# Designing an antibody Fv against an Actinomycetes rhodanese domain

The target is a rhodanese domain-containing protein from Actinomycetes: MKQFSEVSAEEAISLTQDGTWLLDVREQDEWDRGHAPLARLVPMSKLPEGLEDVPMDQRVLVVCHAGPRSLRVTNALLDAGFEAVNVSGGMLAWTNAGGEIVSDGPDAPRVG

The starting Fv, numbered sequentially along each chain: VH: QVQLQESGPGLVKPSQTLSLTCSFSGFSLSDVGVELGWIRQPSGKGLEWLAYIDSDGAAFYNPSLKSRLTISKDTSKNQVSLKITSVTAADTAVYFCARTEGYAYAYWGQGTLVTVSS VL: DIQMTQSTSSLSASVGDRVTITCRASQRVNTSLAWYQQKPGKAVKLLIYYADSLQSGVPSRFSGSGSGTDYTLTISSLQQEDFATYFCQQYYFSSTTFGQGTKLEIK

Co-folded model of the target and the binder:
């Protein structure tokens, strides 16, 4: 297994607020139910084609639900020359750390 | 140690649904990065990936077969299942269960033969 | 969808030979490339992952090389137990596909 850099959810919240790119690789329905307001969605199912939307010239934090998809994506991004960093524990850890979430639907935002 | 064992019906009639189960030991689907997949091999032919499922329950499918495939997990039973609907003779193959942590499949079952015949 | 092509379906060789098996991806898969060995009646065995990393327990006569789209499995000195079918596989992001396989037979 490749080695990769990780940040905690607390670090990811702070870094995102300071302008660091947050890539959410969950599927659209998960995103619609609740996501970080400054995140960008590129579902893992749309990769590698969706890489056109991901910057190569800056650090990108990668998040999924609890970590398995973001691990796979982080390793592939590093292999492709991106500066990718995994967010440990994903959106579950993000919400447990007090990270803001919003929804695109009528229900209160949730990770789930 | 890590072990994977496939079970299936042996013989299935055309148009029916094929159900396969992978029973495993030596790890949990809750382990970070664990993915279980299904690969099949028709007699004398190559390996064809079908699907995998991760610990979050996210499932990914071979696009040419996606409309007929459903992969699911039962973490409490240490099982992953695959269903293939509307089978034909083209679905006759040895079916393998395999495990990875987001890279190559390092652990494979021995395979189970499924024959689709009238 | 990323297709993997093994242009040689069958290859004959003698014990002691250096053998090269090739695999081509329809687009770049970088290091997300693996090689497998399959013998009849045996479990499929992982040989190489990340294009050139040797799996634990695999003899050092096996090696992998390549990048981008073109990949090679090499057996430096073929042994009797190496006669088998060899598959490449890409696992780039969410998809995975296998090559058609190359059967290595005794000359």

All structures and binding effects here are computational predictions, not measurements.

## The CDR-L3 contact patch

The first step changes heavy-chain glycine 33 to threonine and light-chain phenylalanine 93 to asparagine. The modelled interface deteriorates sharply. Phe93 lies against target Leu47, Pro48, Leu51, Val73 and Ala76, a hydrophobic patch that a small polar amide would cover poorly, while Gly33 only grazes target Pro68 and Leu71. Losing the ring is the likelier cause, but the variant cannot be placed reliably on the target, and neither substitution is tested alone. The starting design remains the current lead.

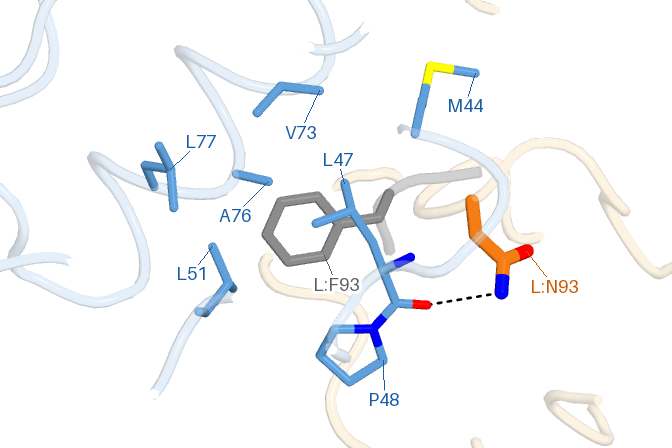
Light-chain phenylalanine 93 to asparagine near target Leu47, Pro48 and Val73, with the old side chain gray, the new one orange and target residues blue. Only one of the repeated predictions is pictured each time, with dashes for its possible hydrogen bonds; the description keeps to bonds found in a majority of the models.

Next, light-chain serine 32 goes to aspartate and phenylalanine 93 to leucine. Predicted affinity is lower. Leu93 keeps most of the patch but no longer reaches target Leu51, and Asp32 only brushes target Asn75. Light-chain Thr31 also loses packing and a hydrogen bond with target Asp79, perhaps because of the added negative charge nearby. New contacts from heavy-chain Tyr103 do not appear to compensate.

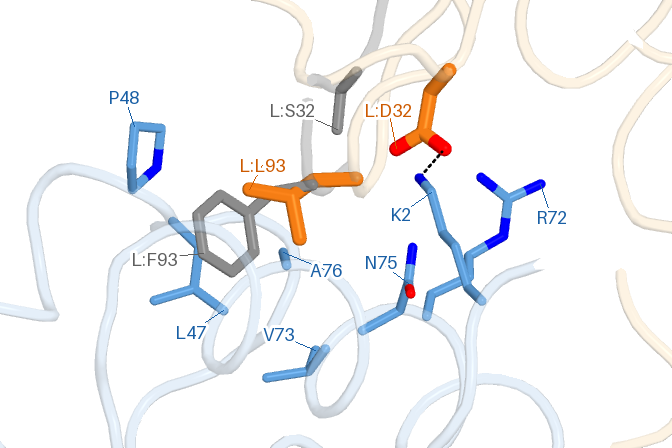
Light-chain phenylalanine 93 to leucine and serine 32 to aspartate, with target Leu47, Pro48, Asn75 and Ala76.

## The loops around target Arg72 and Met44

Changing heavy-chain tyrosine 52 to lysine leaves predicted affinity about the same, so the current lead stays. The tyrosine rests against target Arg72, whereas the lysine puts a positive charge close to it. Repulsion would be expected, and the contacts do not clearly explain the tolerance, although heavy-chain Tyr103 now packs against that arginine.

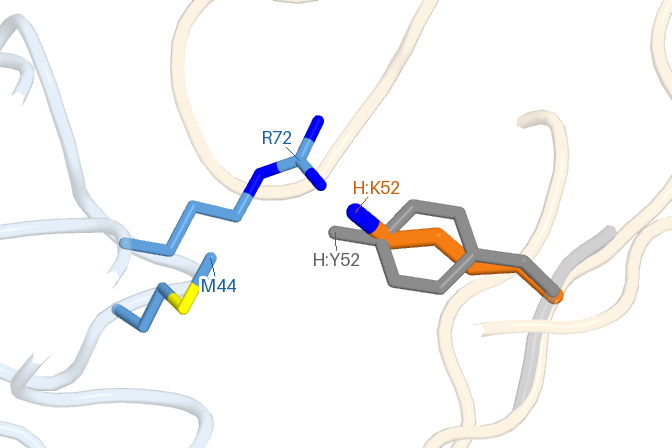
Heavy-chain tyrosine 52 to lysine beside target Met44 and Arg72.

The following step pairs heavy-chain tyrosine 52 to phenylalanine with light-chain glutamine 27 to leucine. The predicted effect is neutral, and neither is kept. Phe52 meets target Arg72 as the tyrosine does, suggesting that the hydroxyl is dispensable. Light-chain position 27 gives up only a glancing contact with target Pro48.

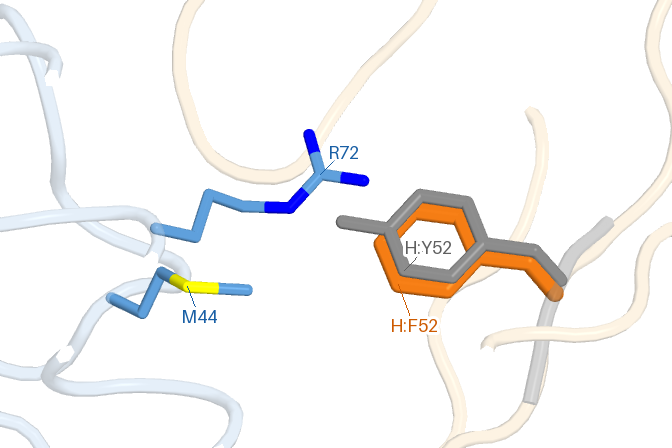
Heavy-chain tyrosine 52 to phenylalanine beside target Met44 and Arg72.

With light-chain tyrosine 92 to arginine and phenylalanine 93 to tyrosine, the modelled interface deteriorates. Arg92 trades packing against target Pro48 for a salt bridge to target Asp79, while Tyr93 loses touch with target Leu51 and Val73. A hydroxyl probably sits poorly in this nonpolar patch, though either substitution could be responsible.

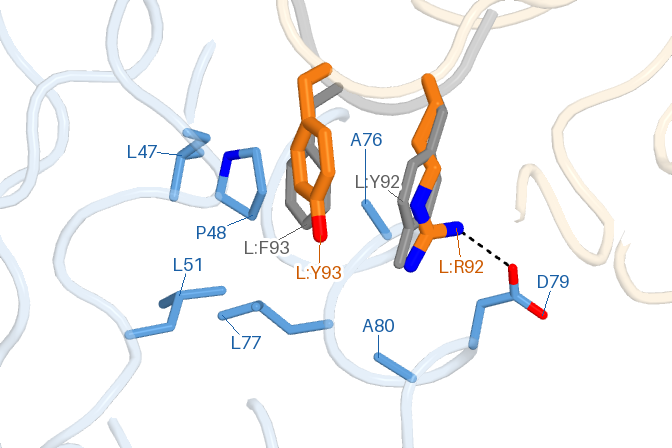
Light-chain phenylalanine 93 to tyrosine and tyrosine 92 to arginine, with target Pro48, Leu51, Ala76 and Asp79.

Heavy-chain phenylalanine 60 to tyrosine comes next. The predicted effect is positive, and this variant becomes the current lead. The ring keeps its contacts with target Met44, Ser45 and Arg69, and the residue now also packs against and hydrogen-bonds to target Glu27. Here an added hydroxyl has a carboxylate to pair with, which plausibly outweighs the lost contact between heavy-chain Tyr52 and target Arg72.

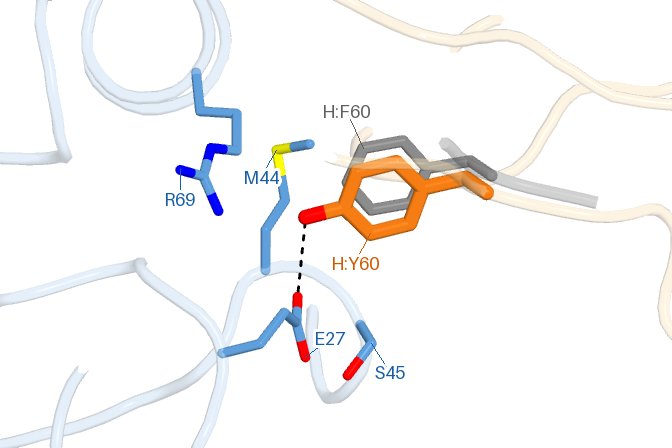
Heavy-chain phenylalanine 60 to tyrosine among target Glu27, Met44, Ser45 and Arg69.

On that background, heavy-chain glutamate 35 to aspartate lowers predicted affinity. Both acids form a salt bridge with target Arg72, so charge alone seems insufficient. With aspartate, the arginine loses its hydrogen bond to the backbone of light-chain Tyr91 and again meets heavy-chain Tyr52. The shorter acid may draw it into a less favorable position.

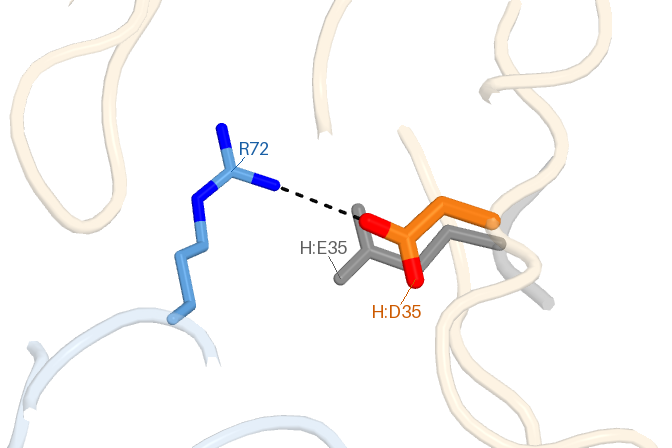
Heavy-chain glutamate 35 to aspartate facing target Arg72.

Another step takes light-chain threonine 31 to serine and serine 94 to tyrosine, with a negative predicted effect. Thr31 holds target Asp79 through packing and both side-chain and backbone hydrogen bonds. Ser31 makes no lasting contact despite keeping a hydroxyl. Tyr94 lies against target Met44 and Ser45 but lacks the serine's hydrogen bond to the Met44 backbone. Either loss could account for the result.

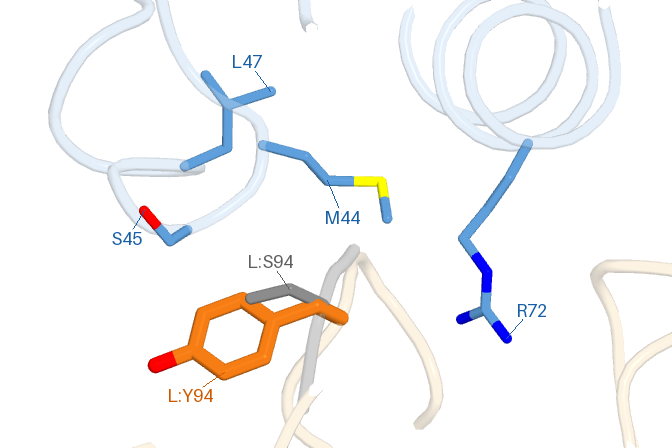
Light-chain serine 94 to tyrosine near target Met44, Ser45, Leu47 and Arg72.

## CDR-H3 and the heavy-chain acids

Heavy-chain glycine 102 to asparagine and tyrosine 103 to tryptophan are tried together. The modelled interface improves, and both join Tyr60 in the current lead. Before the change, Gly102 only skims target Arg72 and Tyr103 has no consistent contact. Now Asn102 hydrogen-bonds to the backbone of target Met1, and Trp103 spreads over target Met1, Leu71, Arg72 and Asn75. The broad indole probably suits these long side chains, but the credit belongs to the pair.

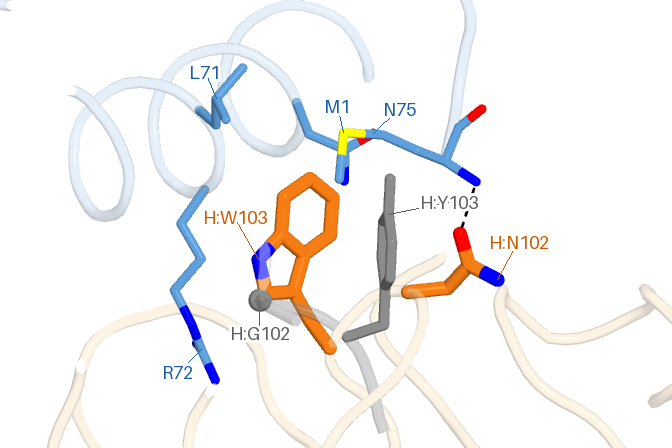
Heavy-chain tyrosine 103 to tryptophan and glycine 102 to asparagine, with target Met1, Leu71, Arg72 and Asn75.

Then heavy-chain glutamate 35 goes to arginine and light-chain serine 94 to asparagine. Predicted affinity is much lower. No dependable binding arrangement emerges, so only the old contacts can guide an explanation. Reversing the charge of the residue that pairs with target Arg72 probably turns attraction into repulsion. Disturbing the hydrogen bond from Ser94 to target Met44 may add to the damage.

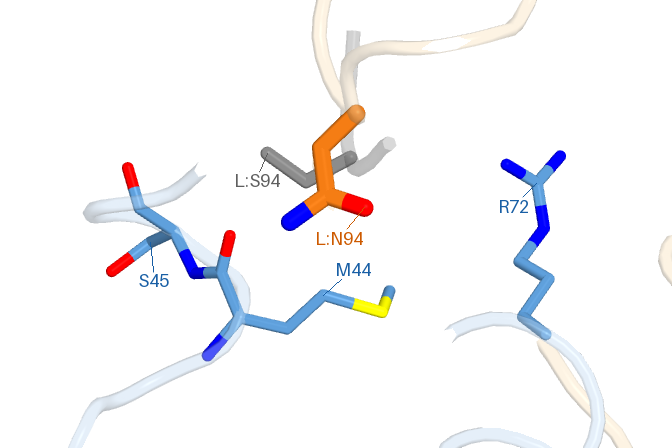
Light-chain serine 94 to asparagine, overlaid on the earlier design's pose, with target Met44, Ser45 and Arg72.

Combining heavy-chain tyrosine 60 to phenylalanine with tryptophan 103 to arginine has a negative predicted effect. Phe60 loses target Glu27 and Ser45. Arg103 gains a salt bridge to target Asp79 but leaves target Met1 and Leu71, and both heavy-chain Asn102 and light-chain Thr31 lose hydrogen bonds. Since position 60 undoes an earlier gain, the arginine's own share is uncertain.

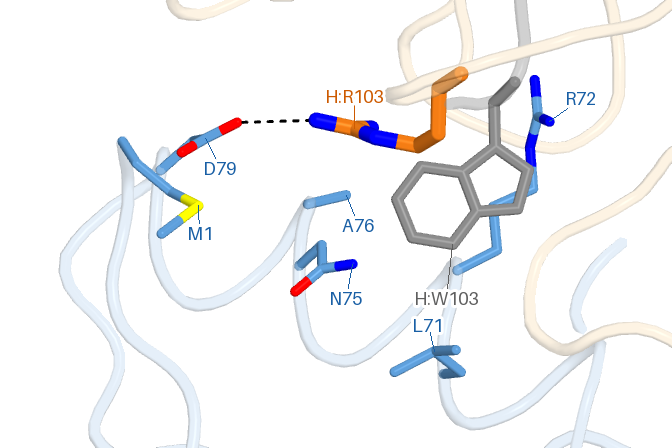
Heavy-chain tryptophan 103 to arginine among target Met1, Leu71, Arg72, Asn75 and Asp79.

When heavy-chain aspartate 56 is changed to serine, the modelled interface deteriorates severely. Asp56 nestles against target His65, Ala66 and Pro68, hydrogen-bonds to the Ala66 backbone and forms a salt bridge with target Arg69. Serine, shorter and uncharged, is left with faint contacts to target His65 and Arg69. This substitution is made alone, so it strongly suggests that the site favors a carboxylate.

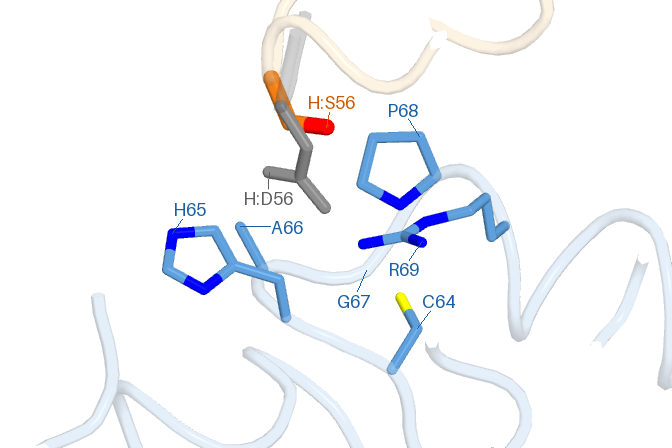
Heavy-chain aspartate 56 to serine beside the target segment from Cys64 to Arg69.

Heavy-chain tryptophan 103 to tyrosine, together with light-chain asparagine 30 to tyrosine, leaves predicted affinity essentially unchanged, and the current lead stands. Tyr103 retains only target Arg72, and heavy-chain Asn102 loses its bond to target Met1. Meanwhile, Tyr30 settles against target Asp79 and Ala80, which the asparagine hardly reaches. A loss on one side may be balancing a gain on the other, or both effects may be small.

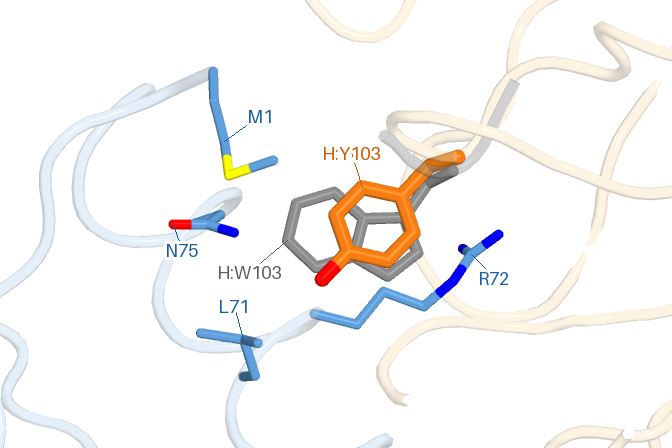
Heavy-chain tryptophan 103 to tyrosine near target Met1, Leu71, Arg72 and Asn75.

## The surface near target Met1

In CDR-H1, heavy-chain valine 32 goes to isoleucine and glycine 33 to arginine. Predicted affinity is higher, and both substitutions enter the current lead. The old residues scarcely reach the target, whereas Ile32 fits against target Gly67, Pro68 and Leu71, and Arg33 lies along target Met1 and Leu71. No salt bridge appears, so the shared gain probably comes from longer side chains filling space over a mostly nonpolar surface.

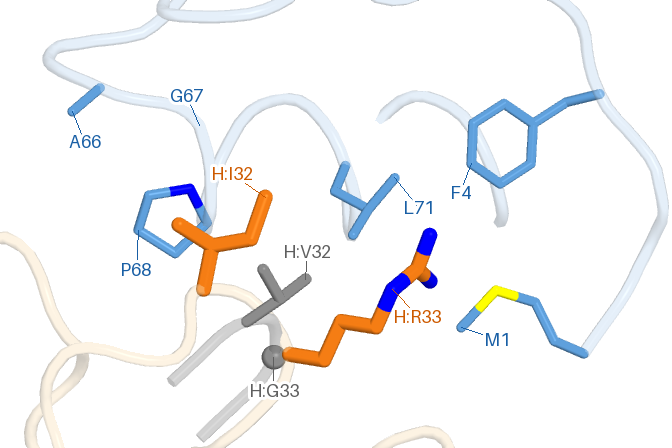
Heavy-chain valine 32 to isoleucine and glycine 33 to arginine, with target Met1, Gly67, Pro68 and Leu71.

Light-chain tyrosine 50 to arginine and tyrosine 91 to phenylalanine have no appreciable predicted effect and are not carried forward. Either residue at position 50 rests against target Met1. Position 91 bonds to target Arg72 through its backbone, which needs no ring hydroxyl. Light-chain Thr31 loses a hydrogen bond to target Lys2, apparently at little cost.

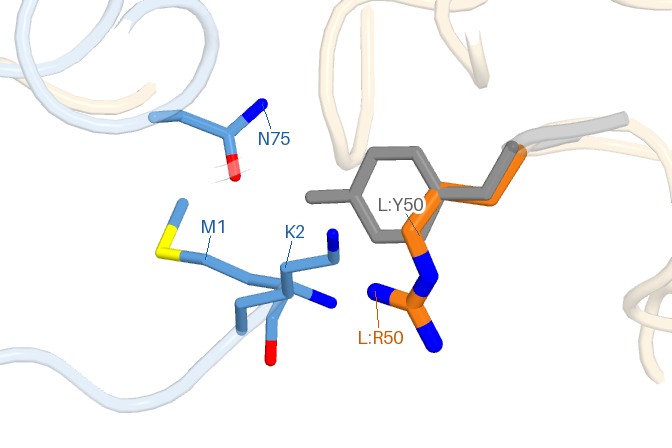
Light-chain tyrosine 50 to arginine near target Met1, Lys2 and Asn75.

## The interface as a whole

The best design carries heavy-chain Ile32, Arg33, Tyr60, Asn102 and Trp103, with the light chain unchanged. Its interface is confidently modelled, and its predicted affinity is far higher than that of the starting Fv.

Its sequence: VH: QVQLQESGPGLVKPSQTLSLTCSFSGFSLSDIRVELGWIRQPSGKGLEWLAYIDSDGAAYYNPSLKSRLTISKDTSKNQVSLKITSVTAADTAVYFCARTENWAYAYWGQGTLVTVSS VL: DIQMTQSTSSLSASVGDRVTITCRASQRVNTSLAWYQQKPGKAVKLLIYYADSLQSGVPSRFSGSGSGTDYTLTISSLQQEDFATYFCQQYYFSSTTFGQGTKLEIK

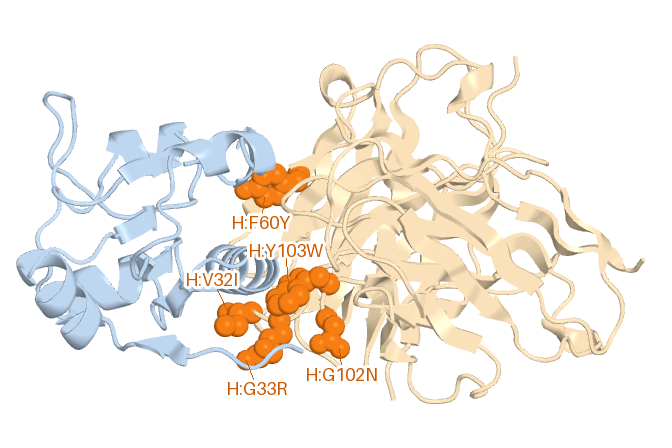
The final complex, with the target pale blue, the binder pale orange and side chains that differ from the start as orange spheres.

The predictions favor acids opposite the target's arginines: heavy-chain Asp56 for target Arg69 and the adjoining loop, and heavy-chain Glu35, with its full reach, for target Arg72. They also favor light-chain Phe93 on the hydrophobic patch around target Leu47, Leu51 and Val73. Every variant replacing it fares worse, though each carries a second substitution. Light-chain Thr31 and Ser94 look worth keeping as small hydrogen-bonding residues, again on paired evidence.

Around this core, predicted affinity benefits from a tyrosine at heavy-chain position 60 to reach target Glu27. Bulkier residues at heavy-chain positions 32, 33 and 103 also seem to help by covering target Leu71 and its neighbors. The role of heavy-chain Asn102 is less clear, as its hydrogen bond does not persist in the final model. Heavy-chain position 52 and light-chain positions 27, 50 and 91 appear tolerant of the changes tried.

The predictions argue against removing, shortening or reversing the anchoring acids, putting polar groups on the hydrophobic patch, and giving up existing packing for a salt bridge to target Asp79.